Side-chain swaps in a minibinder against a Streptomyces DUF5753 protein

The site on this Streptomyces DUF5753 domain-containing protein posed a mixed chemical problem: an exposed strand edge and hydrophobic side chains lay among arginines and acidic residues. A binder had to displace water from this surface without leaving polar groups buried and unpaired.

Target sequence: MFEVGVIPGLLQTPEYARVIEDGNVRRGTLSPEQARERVEFLVQRQASLVRRVAPMVIVVLDESCIRRPIGKPAVMDAQLARLVEFADQPNTTLQVAPYAIGERRPFNRLVNLLTLSDRSVVSYVESETHGRLDRELTSVLPLVRAYHQLQTEALSQADSVAMIQQVRKGTS

Starting binder, 64 residues: NAPRVRRAAWRVLGLFQGFQLRRKDADVSYRRDGDDFTVRLYNPALDRTVYVNISAADVDQFSR

The predicted pose of the binder on its target:
Amino acid sequence: MFEVGVIPGLLQTPEYARVIEDGNVRRGTLSPEQARERVEFLVQRQASLVRRVAPMVIVVLDESCIRRPIGKPAVMDAQLARLVEFADQPNTTLQVAPYAIGERRPFNRLVNLLTLSDRSVVSYVESETHGRLDRELTSVLPLVRAYHQLQTEALSQADSVAMIQQVRKGTS
Amino acid sequence: NAPRVRRAAWRVLGLFQGFQLRRKDADVSYRRDGDDFTVRLYNPALDRTVYVNISAADVDQFSR
């Protein structure tokens, strides 16, 4: 899973998600009811994944995800604390892709990859307007290769957690 | 074919629970692209669209 600019939904606190969706209401792209439905659905999805014994989850966040201020400082601090808690779980890996990667960054949007029990790979790529799910091998393999390269360029999990904690100290 | 394609798309999307659409009130349409299908799933309550690309083999596998 790779994200740019906004913490991925799986990892969002409800308060962080509300700020994002309230912004969409102010811009006129969502109704207040649609915003409430999106936050409610997010919470339901997160709870469902926990109950079903989550698979191995590997997340790479662009540095912008942890530095962009969303809501009041307390909202952003709680969100960053949740990322640290996520990284501490035994079935997870969390990395930050630093700005220093520059033009070597292979993705300019959200990309998520899932390997199934039969070893097939599913990709999910999100834009502002829609998500796209693919199982077609010619579409998925280039993303898998690019994702592995991204992991080699990203900070270690220990350095990633240290950067997140440093940002938290700056937002308290 | 349409019911089978729709069922397969929902089952494939279900494998990817973190990004799943809520099935309630979802509008579904699809287009054939050669041996593949692109299924459009739109949920107006969420104002969210997901496109699911599946092959004819996927339809056979996931429509049962």
């Amino acid at each position: 899973m790779f994200e740019v600019g906004v913490i991925p939904g799986l990892l969002q606190t409800p308060e962080y998600a509300r700020v994002i969706e309230d912004g969409n209401v102010r811009r006129g792209t969502l109704s207040p009811e649609q915003a409430r439905e999106r936050v409610e659905f997010l919470v339901q999805r997160q709870a469902s994944l926990v109950r079903r014994v989550a698979p191995m989850v590997i997340v790479v966040l662009d540095e912008s995800c942890i530095r962009r201020p969303i809501g009041k400082p307390a909202v952003m601090d709680a969100q960053l604390a949740r990322l640290v808690e996520f990284a501490d779980q035994p079935n997870t890996t969390l990395q930050v892709a630093p700005y220093a990667i520059g033009e070597r960054r292979p993705f300019n949007r959200l990309v998520n990859l899932l390997t199934l029990s039969d070893r097939s790979v599913v990709s999910y790529v999100e834009s502002e307007t829609h998500g796209r799910l693919d199982r077609e091998l010619t579409s998925v393999l280039p993303l898998v290769r690019a994702y592995h390269q991204l992991q080699t360029e990203a900070l270690s999990q220990a350095d990633s957690v240290a950067m997140i904690q440093q940002v938290r100290k700056g937002t308290s | 074919n349409a019911p089978r394609v729709r069922r397969a798309a929902w089952r494939v999307l279900g494998l990817f629970q973190g990004f799943q659409l809520r099935r309630k009130d979802a509008d579904v349409s699809y287009r054939r692209d050669g041996d593949d299908f692109t299924v459009r799933l739109y949920n107006p309550a969420l104002d969210r669209t997901v496109y699911v690309n599946i092959s004819a083999a996927d339809v056979d596998q996931f429509s049962r």

All structures and binding effects described here came from computational prediction, and none was measured at the bench. Each variant was built on the reference, meaning the best design up to that point. Swaps name binder positions, and the residues they touched belong to the target.

1. R22V replaced a binder loop arginine that formed a salt bridge with target Glu37 and lay against Phe41. Predicted binding after the swap was on par with that of the reference, so Arg22 stayed. Valine found no lasting partner, but the binder shifted and its Leu13 and Leu21 gained contacts, perhaps offsetting the loss.

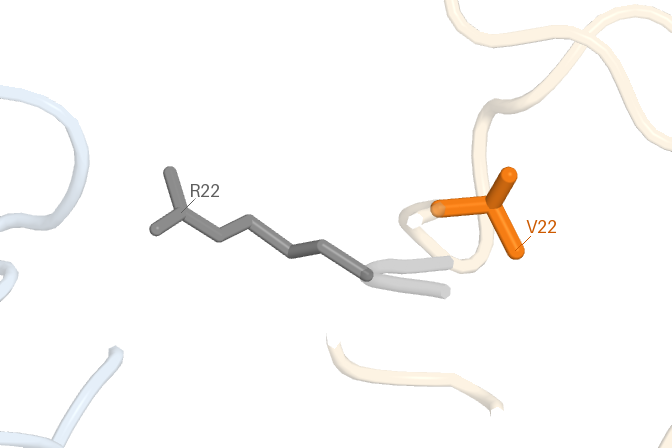
The R22V site, with the old side chain gray and the new one orange; target residues, blue in other close-ups, were too distant to draw. These views use one predicted model apiece and draw its polar contacts as dashes; the discussion ignores those that don't recur across predictions.

2. V12L lengthened a side chain in the binder's first helix that touched target Arg135. All told, this variant was predicted to bind far more strongly, and it became the reference. Leucine kept Arg135 and also reached target Leu133, as did the binder's neighbouring Leu13. The extra carbon probably filled a hydrophobic gap that valine left open.

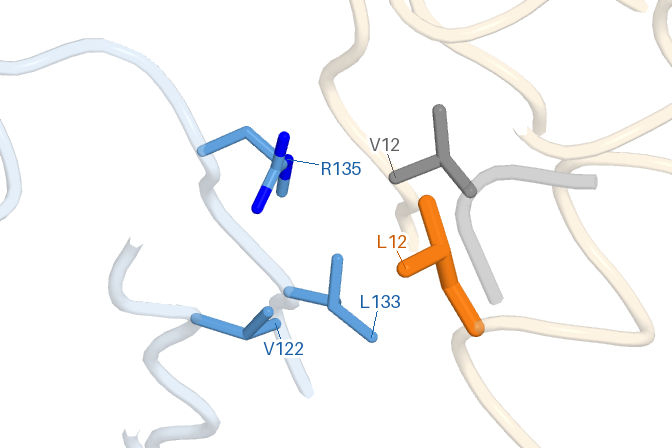
V12L beside target Val122, Leu133 and Arg135.

3. F16I and D58G came together. The binder's loop residue Phe16 had nestled among target Asn112, Leu114, Val122, Ser123, Tyr124 and Leu133, while Asp58, in its second helix, paired with target Arg135. The variant was predicted to associate far less readily and was dropped. No reliable binding geometry emerged, so the cause could have been the missing ring, the missing charge or both.

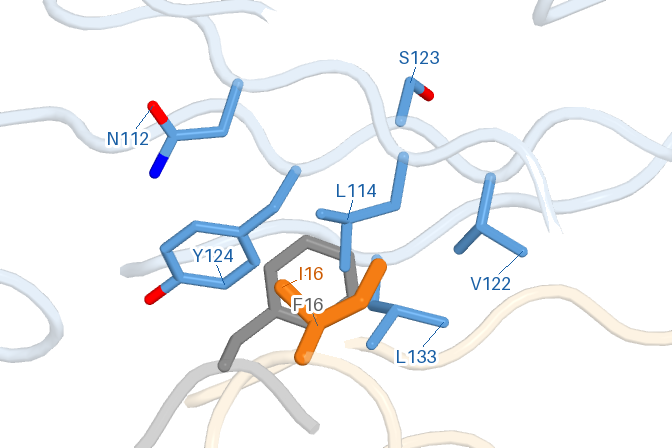
F16I with target Asn112, Leu114, Val122, Ser123, Tyr124 and Leu133.

4. D47N neutralized an aspartate in the binder's third strand that had no stable partner in the reference. Judged against that design, the variant's predicted hold was firmer, and the swap was kept. Asparagine hydrogen-bonded to the backbone of target Thr29 and touched Leu30 and Gln34, while its own backbone bonded to Arg38. The likely advantage was that an amide can donate a hydrogen bond, which a carboxylate cannot.

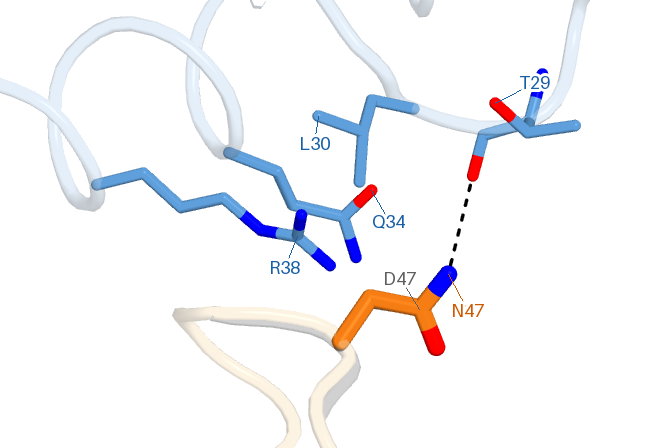
D47N near target Thr29, Leu30, Gln34 and Arg38.

5. Y51F removed the hydroxyl from a third-strand tyrosine that rested on target His130 and paired, backbone to backbone, with Gly131 and Leu133. Computed binding was about level with that of the reference, which kept its tyrosine. Phenylalanine preserved all these contacts, suggesting that the hydroxyl contributed little.

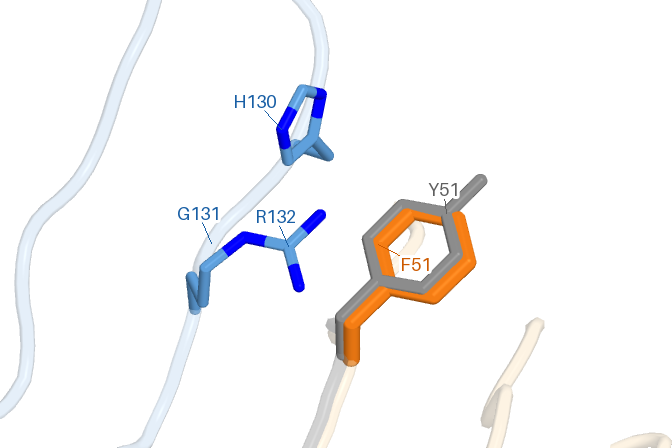
Y51F alongside target His130, Gly131 and Arg132.

6. Y51I exchanged the same ring, which lay on target His130, for a branched aliphatic group. Overall, the variant was predicted to bind more weakly and was set aside. The backbone pairing survived, but the His130 contact did not. Since phenylalanine had been tolerated, the aromatic ring seemed to be the useful part.

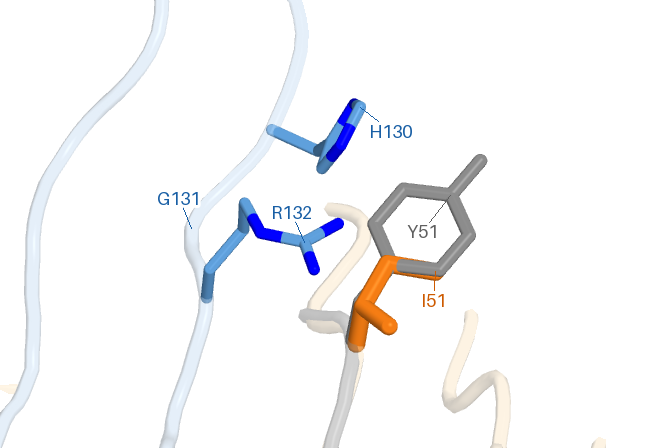
Y51I alongside target His130, Gly131 and Arg132.

7. L12R put a charged side chain where the binder's helical leucine met target Leu133 and Arg135. The variant was expected to associate far less readily than the reference, so Leu12 remained. The binder could not be placed with confidence. Arginine was presumably costly to bury in a hydrophobic spot beside another positive charge.

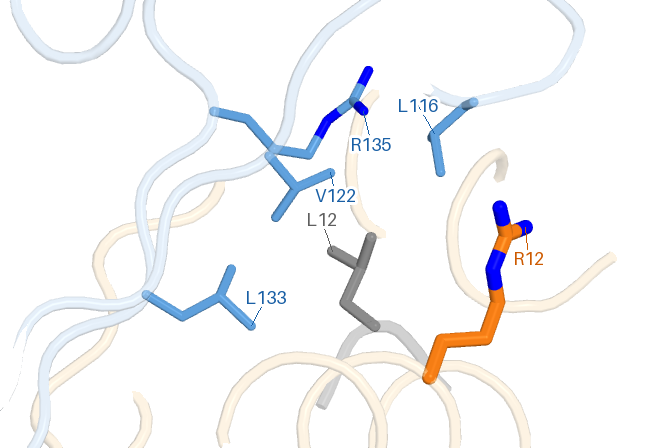
L12R laid onto the reference pose, with target Leu116, Val122, Leu133 and Arg135.

8. L46D introduced an acid at a loop leucine that leaned on target Glu37, Arg38 and Phe41, with a backbone hydrogen bond to Arg38. Against the reference, the modelled hold was looser, and leucine was retained. Aspartate traded those contacts for a salt bridge with Arg38. Apparently the ion pair could not repay the lost packing along this target helix.

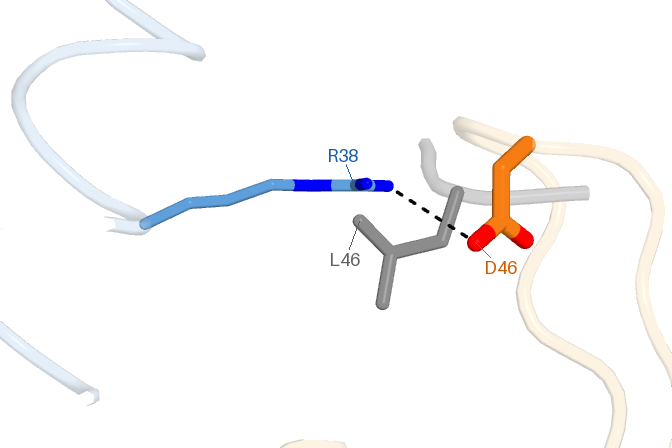
L46D next to target Arg38.

9. A45Y enlarged a loop alanine that only grazed target Gln34 and Glu37. Predicted binding was worse than that of the reference, and the swap was discarded. Tyrosine settled against Gln34, but the binder moved, its Pro44 lost a backbone hydrogen bond to that residue, and its Leu15 and Gln17 lost packing contacts. The ring may have been too bulky for the earlier arrangement.

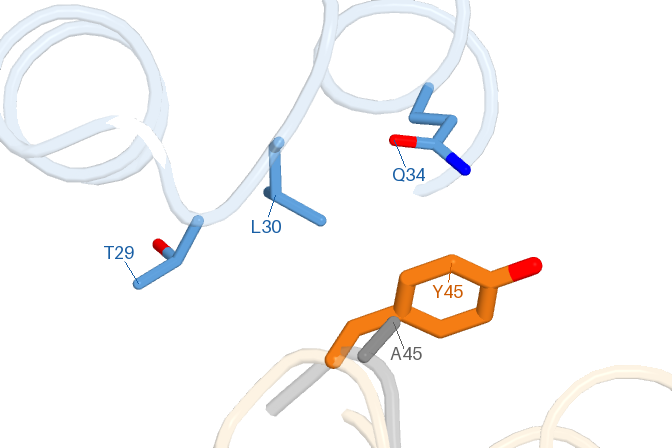
A45Y with target Thr29, Leu30 and Gln34.

10. N53H altered a third-strand asparagine that paired with the backbone of target Leu133 and both touched and hydrogen-bonded to Asp134. All told, the variant was predicted to bind much the same, leaving the reference unchanged. Histidine reproduced these interactions, so either polar side chain seemed adequate.

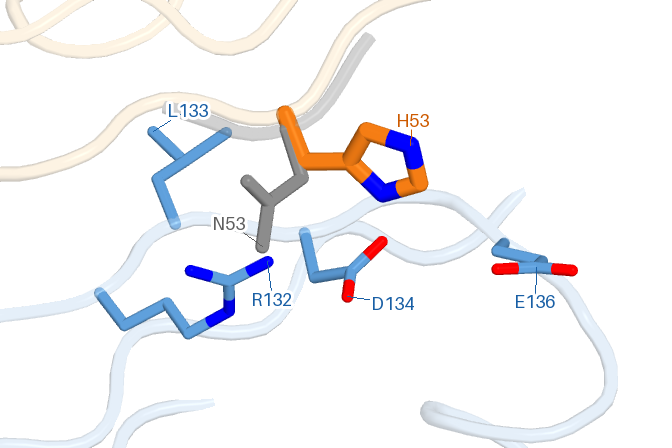
N53H beside target Arg132, Leu133, Asp134 and Glu136.

11. R48M was combined with Q61R. The binder's third-strand Arg48 had lain against target Arg38 despite their like charges, and its second-helix Gln61 had merely brushed target Asp118 and Arg135. The variant was computed to associate less readily and was not kept. Methionine contacted target Thr129 and His130, while the new arginine formed a salt bridge with Asp118 but sat near positive Arg135. That repulsion, or packing lost at binder Leu15, Val50 and Tyr51, might have mattered, but neither swap could be blamed alone.

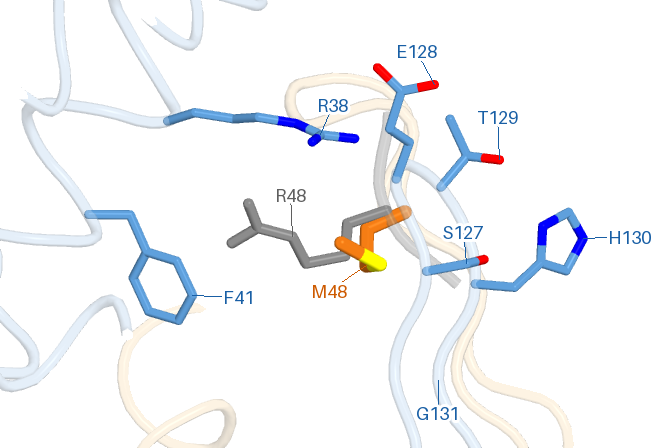
R48M amid target residues including Arg38, Phe41, Thr129 and His130.

12. D58W placed a large aromatic group at the second-helix aspartate that formed a salt bridge with target Arg135. Judged against the reference, the predicted hold was far looser, so Asp58 stayed. Tryptophan touched target Leu116 and Arg135, but the salt bridge vanished, and binder Leu12 and Phe62 lost contact with Arg135. The aspartate had probably helped position that arginine for both.

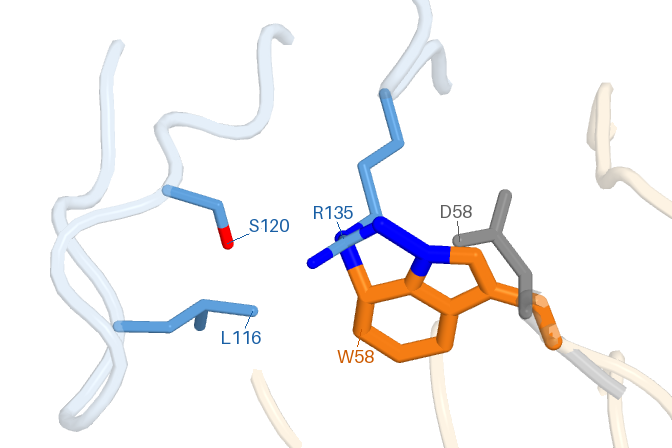
D58W with target Leu116, Ser120 and Arg135.

13. F19H and D36R changed a loop phenylalanine that touched target Met1 and a second-strand aspartate with no persistent contact. Predicted binding was better than that of the reference, and both swaps were carried forward. Histidine lay against target Arg45 and hydrogen-bonded to it through side chain and backbone, while the new arginine formed a salt bridge with target Glu136. Both pairings made chemical sense, but their contributions could not be separated.

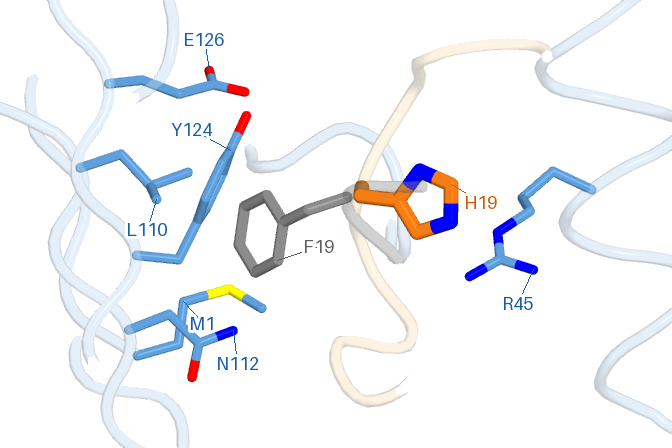
F19H among target Met1, Arg45, Leu110, Asn112, Tyr124 and Glu126.

14. L13Y replaced a first-helix leucine that contacted target Tyr124 and Leu133. On balance, the variant was predicted to bind more weakly, and leucine stayed. Tyrosine kept only Tyr124, and binder Phe16 and Gln17 lost their backbone hydrogen bonds to target Arg45. The longer, flatter side chain probably fitted less well and disturbed the adjoining loop.

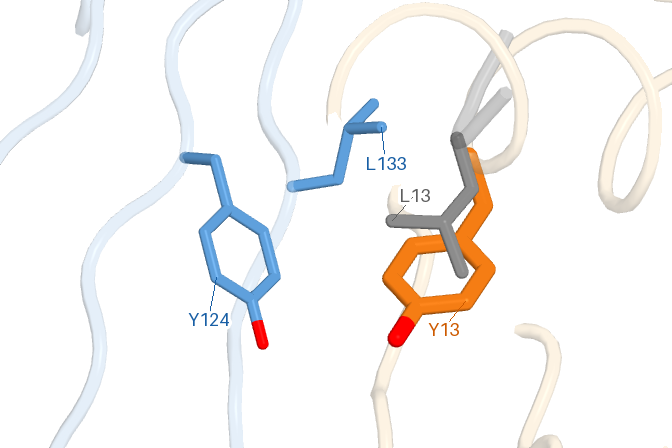
L13Y beside target Tyr124 and Leu133.

15. N47T shortened the third-strand asparagine that hydrogen-bonded to target Thr29 and Arg38 and touched Leu30. The variant was modelled as associating less readily, so Asn47 was retained. Threonine made no sustained contact. Although its hydroxyl can donate a hydrogen bond, it likely lacked the amide's reach and geometry.

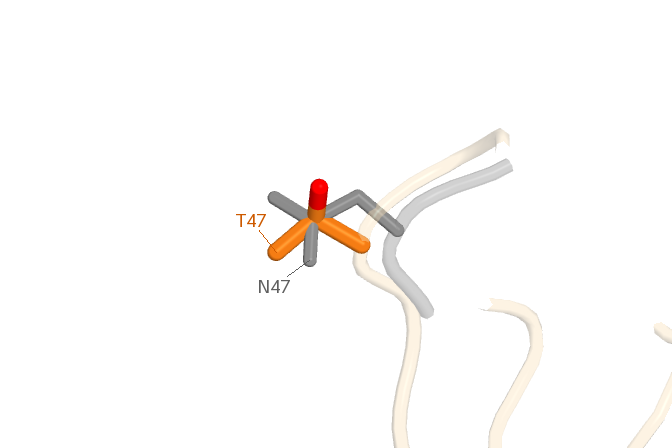
The N47T site, with no target residue near enough to draw.

16. Q20F was paired with F62W. The binder's loop Gln20 had skimmed target Gly9, Leu10, Phe41, Leu42 and Arg45, and its second-helix Phe62 had rested on target Leu116 and Arg135. Relative to the reference, the computed hold was far looser, and neither swap was kept. The binder shifted, the new phenylalanine's backbone bonded to target Arg38, and tryptophan retained only Leu116. Binder Gln17 and His19 also lost their backbone hydrogen bonds to target Arg45. Added bulk at either site could have forced the move.

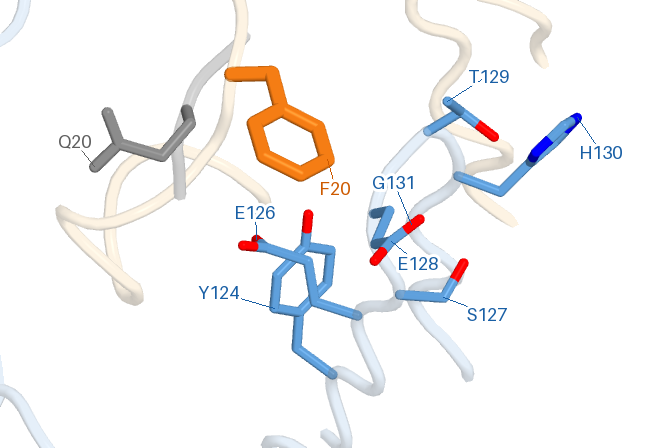
Q20F with target residues including Tyr124, Glu126, Thr129 and His130.

The best design overall was variant 13, which carried V12L, F19H, D36R and D47N. It was predicted to bind far better than the start, and its interface was modelled with confidence.

Final sequence: NAPRVRRAAWRLLGLFQGHQLRRKDADVSYRRDGDRFTVRLYNPALNRTVYVNISAADVDQFSR

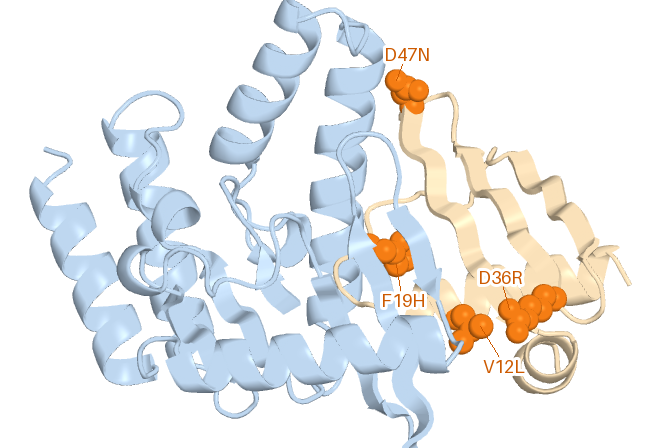
The final complex, with the target pale blue, the binder pale orange and the side chains that differ from the start as orange spheres.

The predictions favored a binder whose third strand paired with target Gly131 and Leu133, with well-fitted hydrophobic groups alongside. On the binder, that meant leucines at 12 and 13, an aromatic ring at 51 and probably the extensively packed Phe16, although it was never swapped alone. Binder Leu46 covered the target helix around Arg38. Among polar groups, the predictions favored Asp58 facing target Arg135, Asn47 reaching the backbone of target Thr29 and, taken together, His19 and Arg36 facing target Arg45 and Glu136. Binder positions 22 and 53 tolerated the swaps tried. The predictions argued against arginine at 12, aspartate at 46, threonine at 47, and bulky rings at 13, 45 or 58, as well as the combinations of R48M with Q61R and Q20F with F62W.